# Reshaping an antibody Fv against an SRPBCC family protein from Nocardioides

The target is an SRPBCC family protein from Nocardioides.

Target sequence: MGFTLEIDVAAPPEAVQDYFADPALRPDWQSSLRRIDRLGGPPRGVGARWYDVTLVGAKPLMEVTVDEPGRAWSEVGEWRGLVARLDMRFEPTVLDGVPGTHVVALVDVDAPGWRMPIGIAIRLFGPLGIRADLKAAARAIERRTNG

Starting design, heavy and light variable chains: VH: DVQLQESGPSLVKPSQTLSLTCSVTGDSITNGAWSWIRKFPGNRLEYMGYVRKDGSTNYNPSLKSRISITRDTSKNQYYLDLNSVTTEDTATYYCANSKFDYWGQGTLVTVSA VL: DIVLTQSPATLSVTPGNSVSLSCRASQSVYRFLHWYQQKSHESPRLLIKFIDQLQSGIPSRFSGSGSGTDFTLSINSVETEDFGMYFCQQLDKSPTTFGGGTKLEIK

Backbone model:
């Protein structure tokens, strides 16, 4: 079961995607994260993997599943059978006369059977918290691009 | 349904100011940016500039010393002033929204002595 | 300023045949490329936005493709109402600029 969030960012789609696609930047905008721990393999792009070290102590294994520069980016996180997916699309737009990006983020969580990490699932499903995180990311992207 | 319509004189003398009005219906001009574009004889299109939501402007540098775009939010109109015109400013003038999916019908302005 | 070069300048076609119109940018404009049709005594009509997004109300025989600097407008099975001027526009860098146009005319 999932939900969709949308934001507008005054930066080109490729710049917006590059920010979200860099795991090292995640603690700067994802309020639930303390840090990330990288795994071996590709540092970016499809197949890149890391652990999200959350403030509550859970360490979901994250993997990039789609990386279409300037168009789409997807990741999946797995923790003790709970699977969360984030699918992002980056659509070009014009914002008040300036080239920009309309970001559509689809969040979906599959928690089959009995699961102990209800707290983690609630944080992943929390539209208000995720929306706040996306707005923080948008501000950071705009500062980096517009200087 | 958004509609734009240009109005103003069809003949302007050299060295005068060309002044045009764009009347907008179906949307408030405070909701986005609104542009002026012109088409010269020979089918060359030139973007002139726009006015933003907050009333600030952006102009094509080729026109920056001569162009002014203003608006009246109470009338839902925005305006083009082009100073010191020459015969080279003869063109069909269009207003359009910032996404360029709505255009006015265009008005031919001839600059001639 | 980014220069958009459209080719050919004139394209003659028999109705029912398909055509492709080229637009080449002097530097990358990413996905910020629109296509317009303009018939005699009419305003420009947005056909395709952002390379390949068909504008509402435009027939599906129109399509766009390309990336970066090289872009194509395709018209499958040209109809008599399709004759006129076609322009590309880049919206990536200020000032936005237009190509010189391609005239589509009956053969």
């Amino acid at each position: 079961m999932g939900f969709t969030l949308e934001i507008d960012v005054a930066a080109p789609p490729e710049a917006v995607q590059d920010y979200f696609a860099d795991p090292a930047l995640r603690p700067d905008w994802q309020s639930s994260l303390r840090r990330i721990d990288r795994l071996g393999g590709p540092p970016r792009g499809v197949g890149a993997r890391w652990y999200d070290v959350t403030l509550v102590g859970a360490k979901p294994l994250m993997e990039v599943t789609v990386d279409e520069p300037g168009r789409a980016w997807s990741e999946v996180g797995e923790w003790r059978g709970l699977v969360a997916r984030l699918d992002m699309r980056f659509e070009p737009t014009v914002l008040d006369g300036v080239p920009g990006t309309h970001v559509v983020a689809l969040v979906d969580v599959d928690a089959p059977g009995w699961r102990m990490p209800i707290g983690i699932a609630i944080r992943l499903f929390g539209p208000l918290g995720i929306r706040a995180d996306l707005k923080a990311a948008a501000r950071a992207i705009e500062r980096r691009t517009n200087g | 349904d958004v509609q734009l319509q240009e109005s103003g004189p069809s003949l302007v003398k050299p060295s005068q100011t060309l002044s045009l009005t764009c009347s907008v219906t179906g949307d408030s001009i405070t909701n986005g940016a609104w542009s002026w574009i012109r088409k010269f004889p020979g089918n060359r299109l030139e973007y002139m500039g726009y006015v933003r939501k907050d009333g600030s402007t952006n102009y094509n540098p080729s026109l920056k010393s001569r162009i002014s775009i203003t608006r009246d939010t109470s009338k839902n109109q925005y305006y083009l002033d082009l100073n010191s015109v020459t015969t080279e400013d003869t063109a069909t003038y269009y207003c359009a929204n910032s996404k360029f999916d709505y255009w006015g019908q265009g008005t031919l302005v001839t600059v001639s002595a | 300023d980014i220069v958009l070069t459209q080719s050919p300048a004139t394209l003659s076609v028999t109705p029912g045949n398909s055509v492709s119109l080229s637009c080449r940018a002097s530097q990358s404009v990413y996905r910020f490329l629109h296509w317009y049709q303009q018939k005699s005594h009419e305003s420009p009509r947005l056909l395709i936005k952002f390379i390949d997004q068909l504008q509402s109300g435009i027939p599906s025989r129109f399509s766009g493709s390309g990336s970066g600097t090289d872009f194509t407008l395709s018209i499958n099975s040209v109809e008599t109402e399709d004759f006129g001027m076609y322009f590309c526009q880049q919206l990536d860098k200020s000032p936005t600029t237009f190509g010189g146009g391609t005239k589509l005319e009956i053969k």

Every structure and binding outcome below is computed from modelled complexes of target and binder, and none has been measured.

## Light chain, F to L at position 32

What happens if F32, in the first light-chain CDR, gives up its aromatic ring for the smaller, still greasy L? The change is strongly disfavored by the calculation. In the starting design, light-chain F32 rests against target P13, P92 and P99. The mutant cannot be placed with confidence, so its new contacts are unknown. A likely reason is that a flat ring covers prolines better than a branched aliphatic chain. The working design keeps F32.

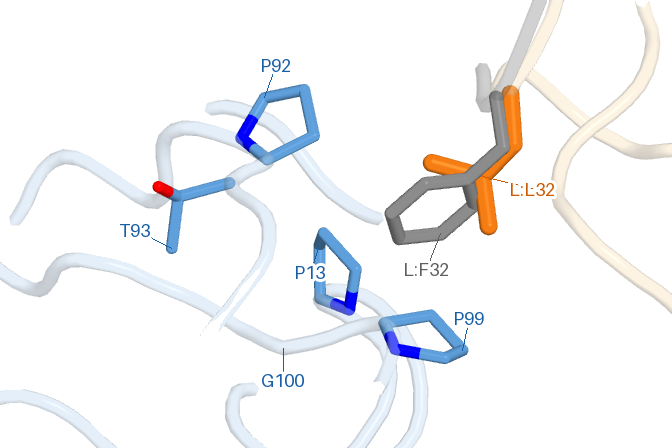
Light-chain F to L at position 32, laid onto the earlier design's pose, near target P13, P92, T93, P99 and G100; the old side chain is gray, the new one orange and the target blue. Only one of the repeated predictions is pictured each time, with dashes for its possible hydrogen bonds; some don't hold up in repeat predictions, and the text doesn't count them.

## Heavy chain, S to I at position 98

S98 sits in the third heavy-chain CDR. Can it become I, which is larger and greasy? The mutant scores far below the working design. Heavy-chain S98 makes only slight contact with target V94 and G97, so little is lost by removing it. The trouble may be the added bulk, although the model gives no reliable position for I98 to confirm this. S98 stays.

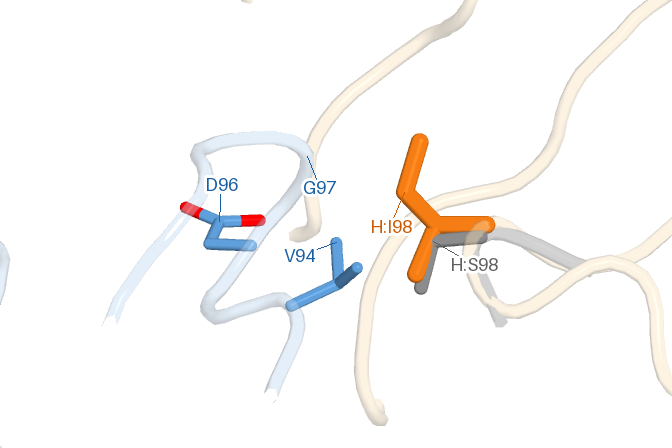
Heavy-chain S to I at position 98, laid onto the earlier design's pose, near target V94, D96 and G97.

## Light chain, D to Y at position 52

How does the second light-chain CDR fare when D52 is exchanged for Y, trading a negative charge for a large ring? Predicted binding is greatly reduced. Light-chain D52 forms a salt bridge with target R71, and Y carries no charge to replace it. That loss probably contributes, though the mutant's own pose is too uncertain to read. D52 is retained.

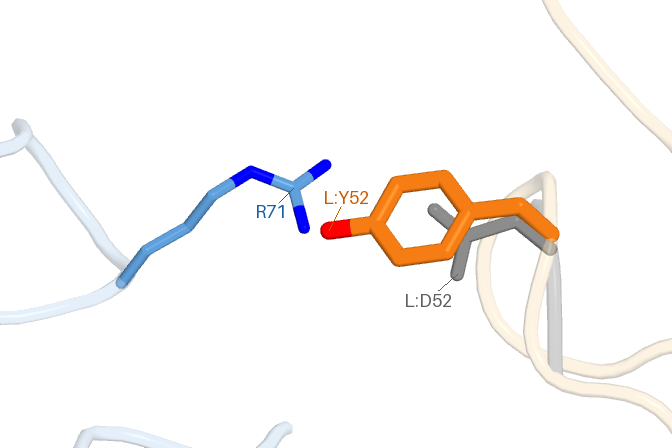
Light-chain D to Y at position 52, laid onto the earlier design's pose, near target R71.

## Light chain, D to E at position 52

And if the same residue becomes E, which keeps the charge on a slightly longer side chain? Predicted binding is essentially unchanged. Light-chain E52 makes the same salt bridge with target R71 that D52 made, which fits the idea that the negative charge matters more here than the exact length. With no gain to carry forward, the working design still has D52.

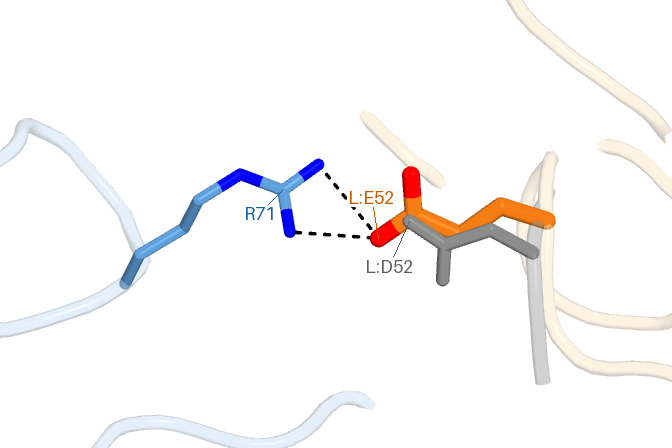
Light-chain D to E at position 52, near target R71.

## Heavy chain, S to I at 98 and K to E at 99; light chain, F to T at 32

What do three changes do together: S98 to I and K99 to E in the third heavy-chain CDR, and F32 to T in the first light-chain CDR? The combination is predicted to be very harmful. Before it, heavy-chain S98 and K99 touch the target only lightly, at V94 and, for S98, G97 too. Light-chain F32 covers target P13, P92 and P99. T is small and polar, a poor substitute for a ring against prolines, but the three effects cannot be separated, and no new contact is modelled reliably. All three changes are dropped.

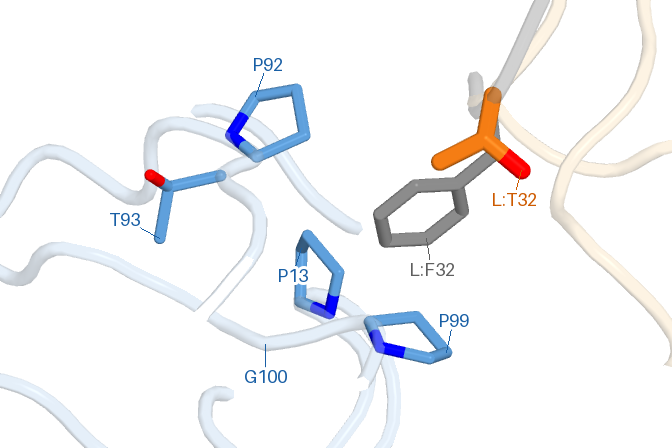
Light-chain F to T at position 32, laid onto the earlier design's pose, near target P13, P92, T93, P99 and G100.

## Heavy chain, A to F at position 33

A33 is a small residue in the first heavy-chain CDR. Is there room for F? The calculation strongly disfavors it. Heavy-chain A33 already sits against target D96, and the much larger ring may crowd that spot. The mutant's placement is uncertain, so crowding remains an inference. A33 is kept.

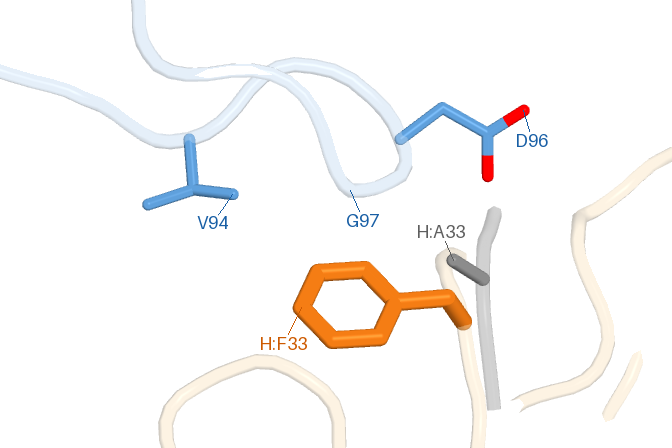
Heavy-chain A to F at position 33, near target V94, D96 and G97.

## Light chain, F to M at position 50

Would a flexible, greasy M serve as well as the ring of F50 in the second light-chain CDR? It scores far below the working design. Light-chain F50 lies against target P92 and T93. M is also hydrophobic, so greasiness alone seems not to be enough, and the flat aromatic face may be what counts. No trustworthy contacts are available for M50, and F50 remains.

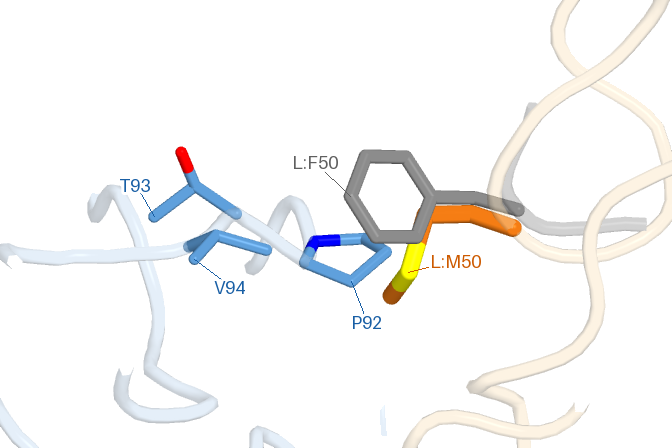
Light-chain F to M at position 50, laid onto the earlier design's pose, near target P92, T93 and V94.

## Heavy chain, R to N at 52 and S to A at 98; light chain, Q to E at 55

What if R52 in the second heavy-chain CDR becomes N, S98 in the third becomes A, and Q55 in the second light-chain CDR becomes E? Together they are predicted to be very harmful. Heavy-chain R52 packs against target D96, S98 brushes V94 and G97, and light-chain Q55 has no steady contact. Losing a positive charge beside an acidic residue is one plausible cost, but nothing here isolates it. The working design is untouched.

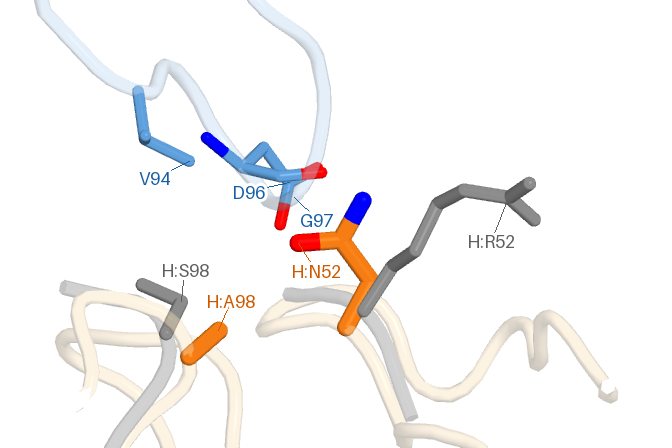
Heavy-chain R to N at position 52 and S to A at position 98, laid onto the earlier design's pose, near target V94, D96 and G97.

## Light chain, D to L at position 92

D92, in the third light-chain CDR, is charged. What does a greasy L do in its place? Predicted binding is improved. Light-chain D92 only grazes target P99, whereas L92 packs against both P12 and P99. A hydrophobic side chain plausibly suits this proline-rich patch better than a charged one. The gain comes even though the salt bridge between light-chain D52 and target R71 is no longer seen in the model. L92 is carried forward.

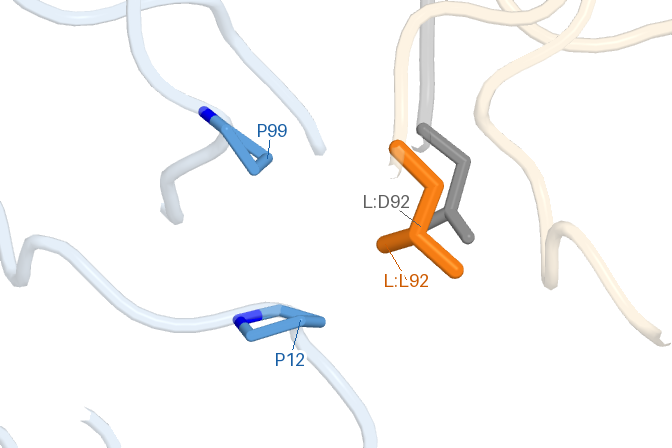
Light-chain D to L at position 92, near target P12 and P99.

## Heavy chain, G to E at 32 and R to D at 52; light chain, Y to L at 30

Starting from the design with L92, can G32 in the first heavy-chain CDR become E, R52 in the second become D, and Y30 in the first light-chain CDR become L? The trio is strongly disfavored. Heavy-chain G32 and R52 both lie near target D96, so two new acids there would be expected to add repulsion. Light-chain Y30, which had packed on target P12 and E14, changes too, so the blame cannot be assigned. The mutant has no dependable pose, and none of its changes is kept.

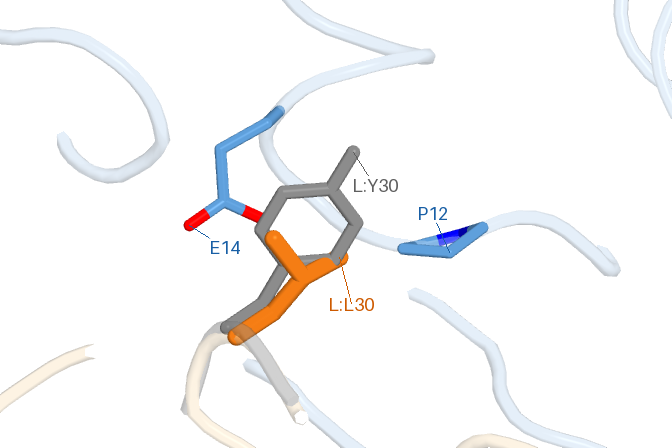
Light-chain Y to L at position 30, near target P12 and E14.

## Heavy chain, R to Y at 52; light chain, F to L at 50 and L to I at 92

How do Y at heavy-chain position 52, L at light-chain position 50 and I at light-chain position 92 work as a set? The mutant scores far below the working design. It disturbs three packing residues at once: heavy-chain R52 on target D96, light-chain F50 on P92 and T93, and light-chain L92 on P12 and P99. Losing the ring at position 50 may matter, but the other two changes could contribute as well, and the new contacts cannot be read. R52, F50 and L92 stay.

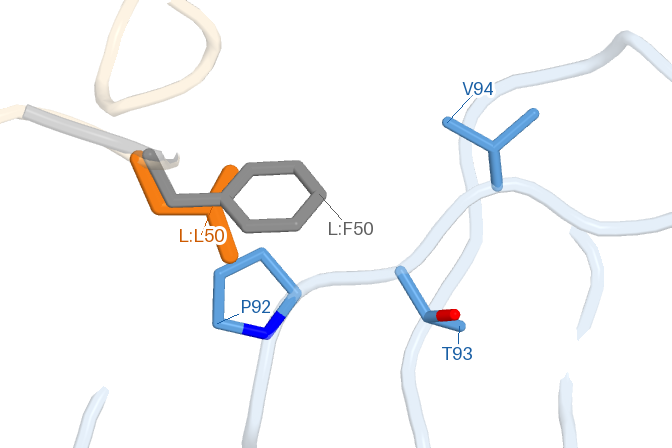
Light-chain F to L at position 50, laid onto the earlier design's pose, near target P92, T93 and V94.

## Heavy chain, G to R at position 32

Does a long, positive R at heavy-chain position 32 reach the acidic D96 of the target? Predicted binding is unchanged. G32 had touched target D96 lightly, and R32 finds no steady partner at all. Elsewhere, heavy-chain Y50 gains a hydrogen bond to the backbone of target D96, while light-chain Y30 loses its packing on P12. These shifts may offset each other. G32 stays for now.

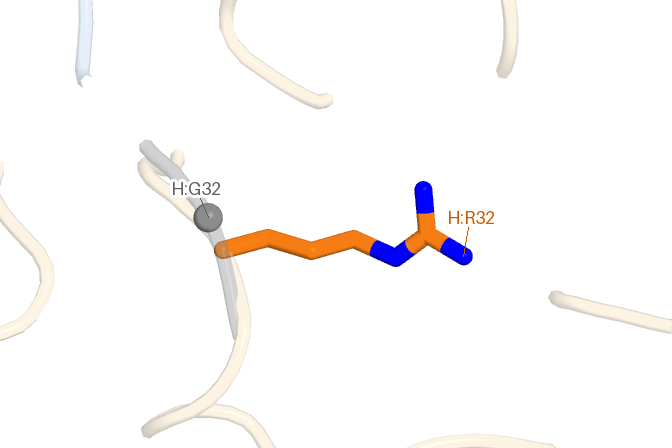
Heavy-chain G to R at position 32, with no target residue close enough to be drawn.

## Heavy chain, Y to F at 50 and S to N at 98; light chain, D to S at 52

What follows when Y50 loses its hydroxyl by becoming F, S98 becomes N, and light-chain D52 becomes the uncharged S? Predicted binding is reduced. Heavy-chain F50 still packs on target G97 but cannot make the hydrogen bond that Y50 made to its backbone. N98 keeps only light contacts, now with V94, D96 and G97. Light-chain D52 was barely touching target R71, and S52 has no steady contact. The lost hydrogen bond is a reasonable suspect, not a proven one. The earlier residues remain.

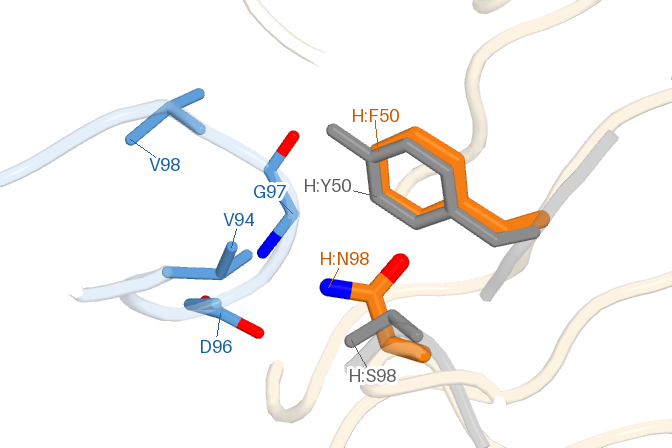
Heavy-chain Y to F at position 50 and S to N at position 98, near target V94, D96, G97 and V98.

## Heavy chain, G to Q at 32; light chain, Y to G at 30 and R to Q at 31

Now the two first CDRs change together: heavy-chain G32 to Q, light-chain Y30 to G and light-chain R31 to Q. Is that a help or a hindrance? The trio is favored by the calculation. Light-chain Q31 keeps a hydrogen bond to the backbone of target G70 and its packing on P92, but gives up the bond to F90 and the packing on R71. It also removes a positive charge that sat close to target R71, which may ease repulsion. Meanwhile Q32 and G30 make no steady contact, and Y30's packing on P12 and E14 is gone. Which change brings the gain is unresolved, so all three are carried forward together.

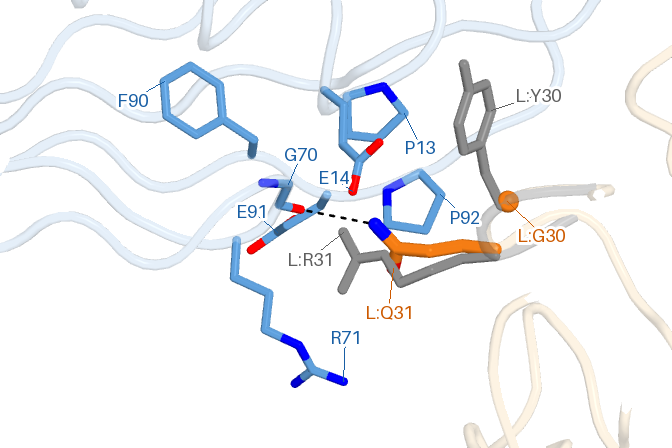
Light-chain R to Q at position 31 and Y to G at position 30, near target P13, E14, G70, R71, F90, E91 and P92.

## Heavy chain, S to A at position 98

With those changes in place, does S98 need its hydroxyl, or will A do? The change is predicted to be harmless, with no real gain either. Heavy-chain A98 keeps the same light touch on target V94 and G97, and Y50 gains a hydrogen bond to the backbone of G97. A is about as small as S, which fits a position where size matters more than polarity. The working design keeps S98.

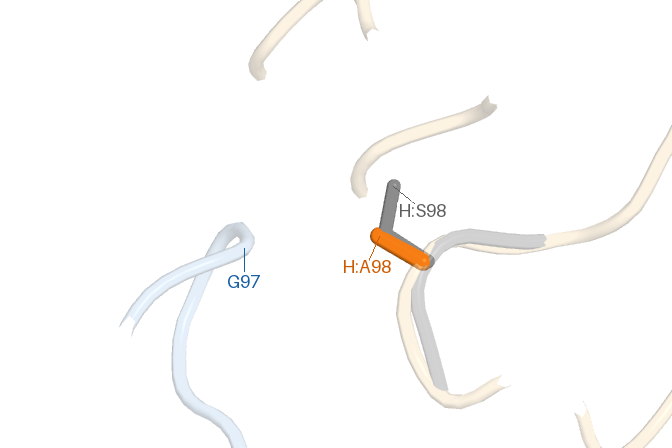
Heavy-chain S to A at position 98, near target G97.

## Heavy chain, A to F at 33, Y to V at 50 and S to L at 98

Could three greasy residues, F33, V50 and L98, rebuild the heavy chain's side of the interface? Predicted binding is greatly reduced. New contacts do form: F33 packs on target D96 and G97, L98 packs on G97, and light-chain F50 reaches V94. Against that, V50 has no steady contact, R52 loses its packing on D96, and K53 loses both its packing and its backbone hydrogen bond there. The added bulk may have displaced these neighbors, though no single change can be blamed. None is kept.

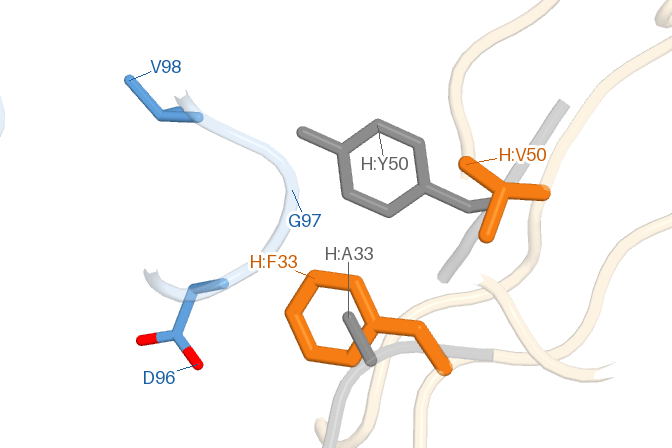
Heavy-chain A to F at position 33 and Y to V at position 50, near target D96, G97 and V98.

## Heavy chain, Y to T at 50 and R to G at 52; light chain, F to L at 50

What remains if heavy-chain Y50 shrinks to T, R52 to G, and light-chain F50 to L? The mutant is strongly disfavored. All three positions had packed on the target: Y50 on G97, R52 on D96, and light-chain F50 on P92 and T93. Each replacement is smaller, so lost coverage is a fair inference, but the shares are unknown and the new pose is unreliable. The working design stands.

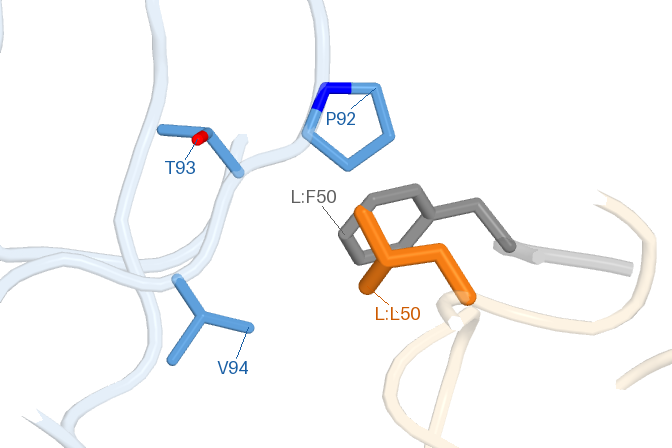
Light-chain F to L at position 50, near target P92, T93 and V94.

## The final design

The overall best is the design carrying light-chain L92, G30 and Q31 with heavy-chain Q32. It scores far above the starting design, and its modelled interface is held with moderate confidence.

Final design, heavy and light variable chains: VH: DVQLQESGPSLVKPSQTLSLTCSVTGDSITNQAWSWIRKFPGNRLEYMGYVRKDGSTNYNPSLKSRISITRDTSKNQYYLDLNSVTTEDTATYYCANSKFDYWGQGTLVTVSA VL: DIVLTQSPATLSVTPGNSVSLSCRASQSVGQFLHWYQQKSHESPRLLIKFIDQLQSGIPSRFSGSGSGTDFTLSINSVETEDFGMYFCQQLLKSPTTFGGGTKLEIK

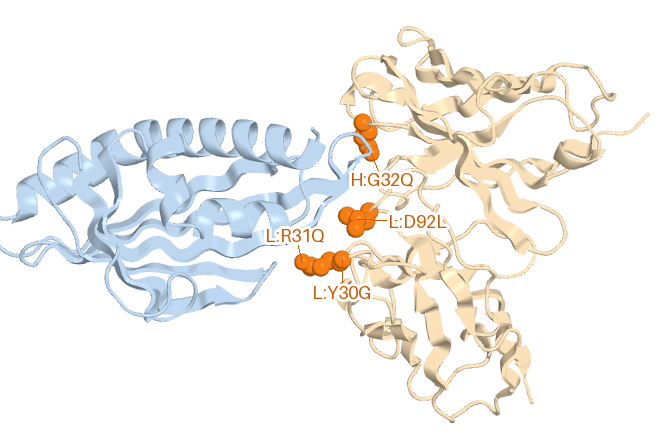
The whole final complex, with the target pale blue, the binder pale orange and the side chains that differ from the start shown as orange spheres.

## What this target wants from a binder

The predictions favor a light chain that covers the target's prolines with hydrophobic side chains. Position 32 wants an aromatic ring: F to L alone is very costly, and T fails in a group. Position 50 looks similar, since M fails alone and L fails in two groups. At position 92, L is predicted to be better than D; I was tried only within a losing set, so it remains unjudged.

Near target R71, an acid at light-chain position 52 is the safer choice. E matches D, while Y is strongly disfavored. Yet the salt bridge disappears from the model when L92 arrives and the score still rises, so its value in the final design is uncertain. Neutral Q at position 31 belongs to a favored trio, but has no test of its own.

On the heavy chain, the predictions favor small residues at positions 33 and 98, where F and I respectively are harmful alone and A at 98 is harmless. R52 and K53 lie against acidic target D96. Every group that replaces R52 does very badly, which suggests keeping it without proving it, and K53 was never varied. Y50 also looks worth keeping, though it too was changed only in company. Position 32 is more tolerant: R is neutral alone and Q sits in the final design, while E appears only in a losing group.

What to avoid, then, is bulk in the tight heavy-chain spots, loss of the light-chain rings, and, more tentatively, new negative charge beside target D96.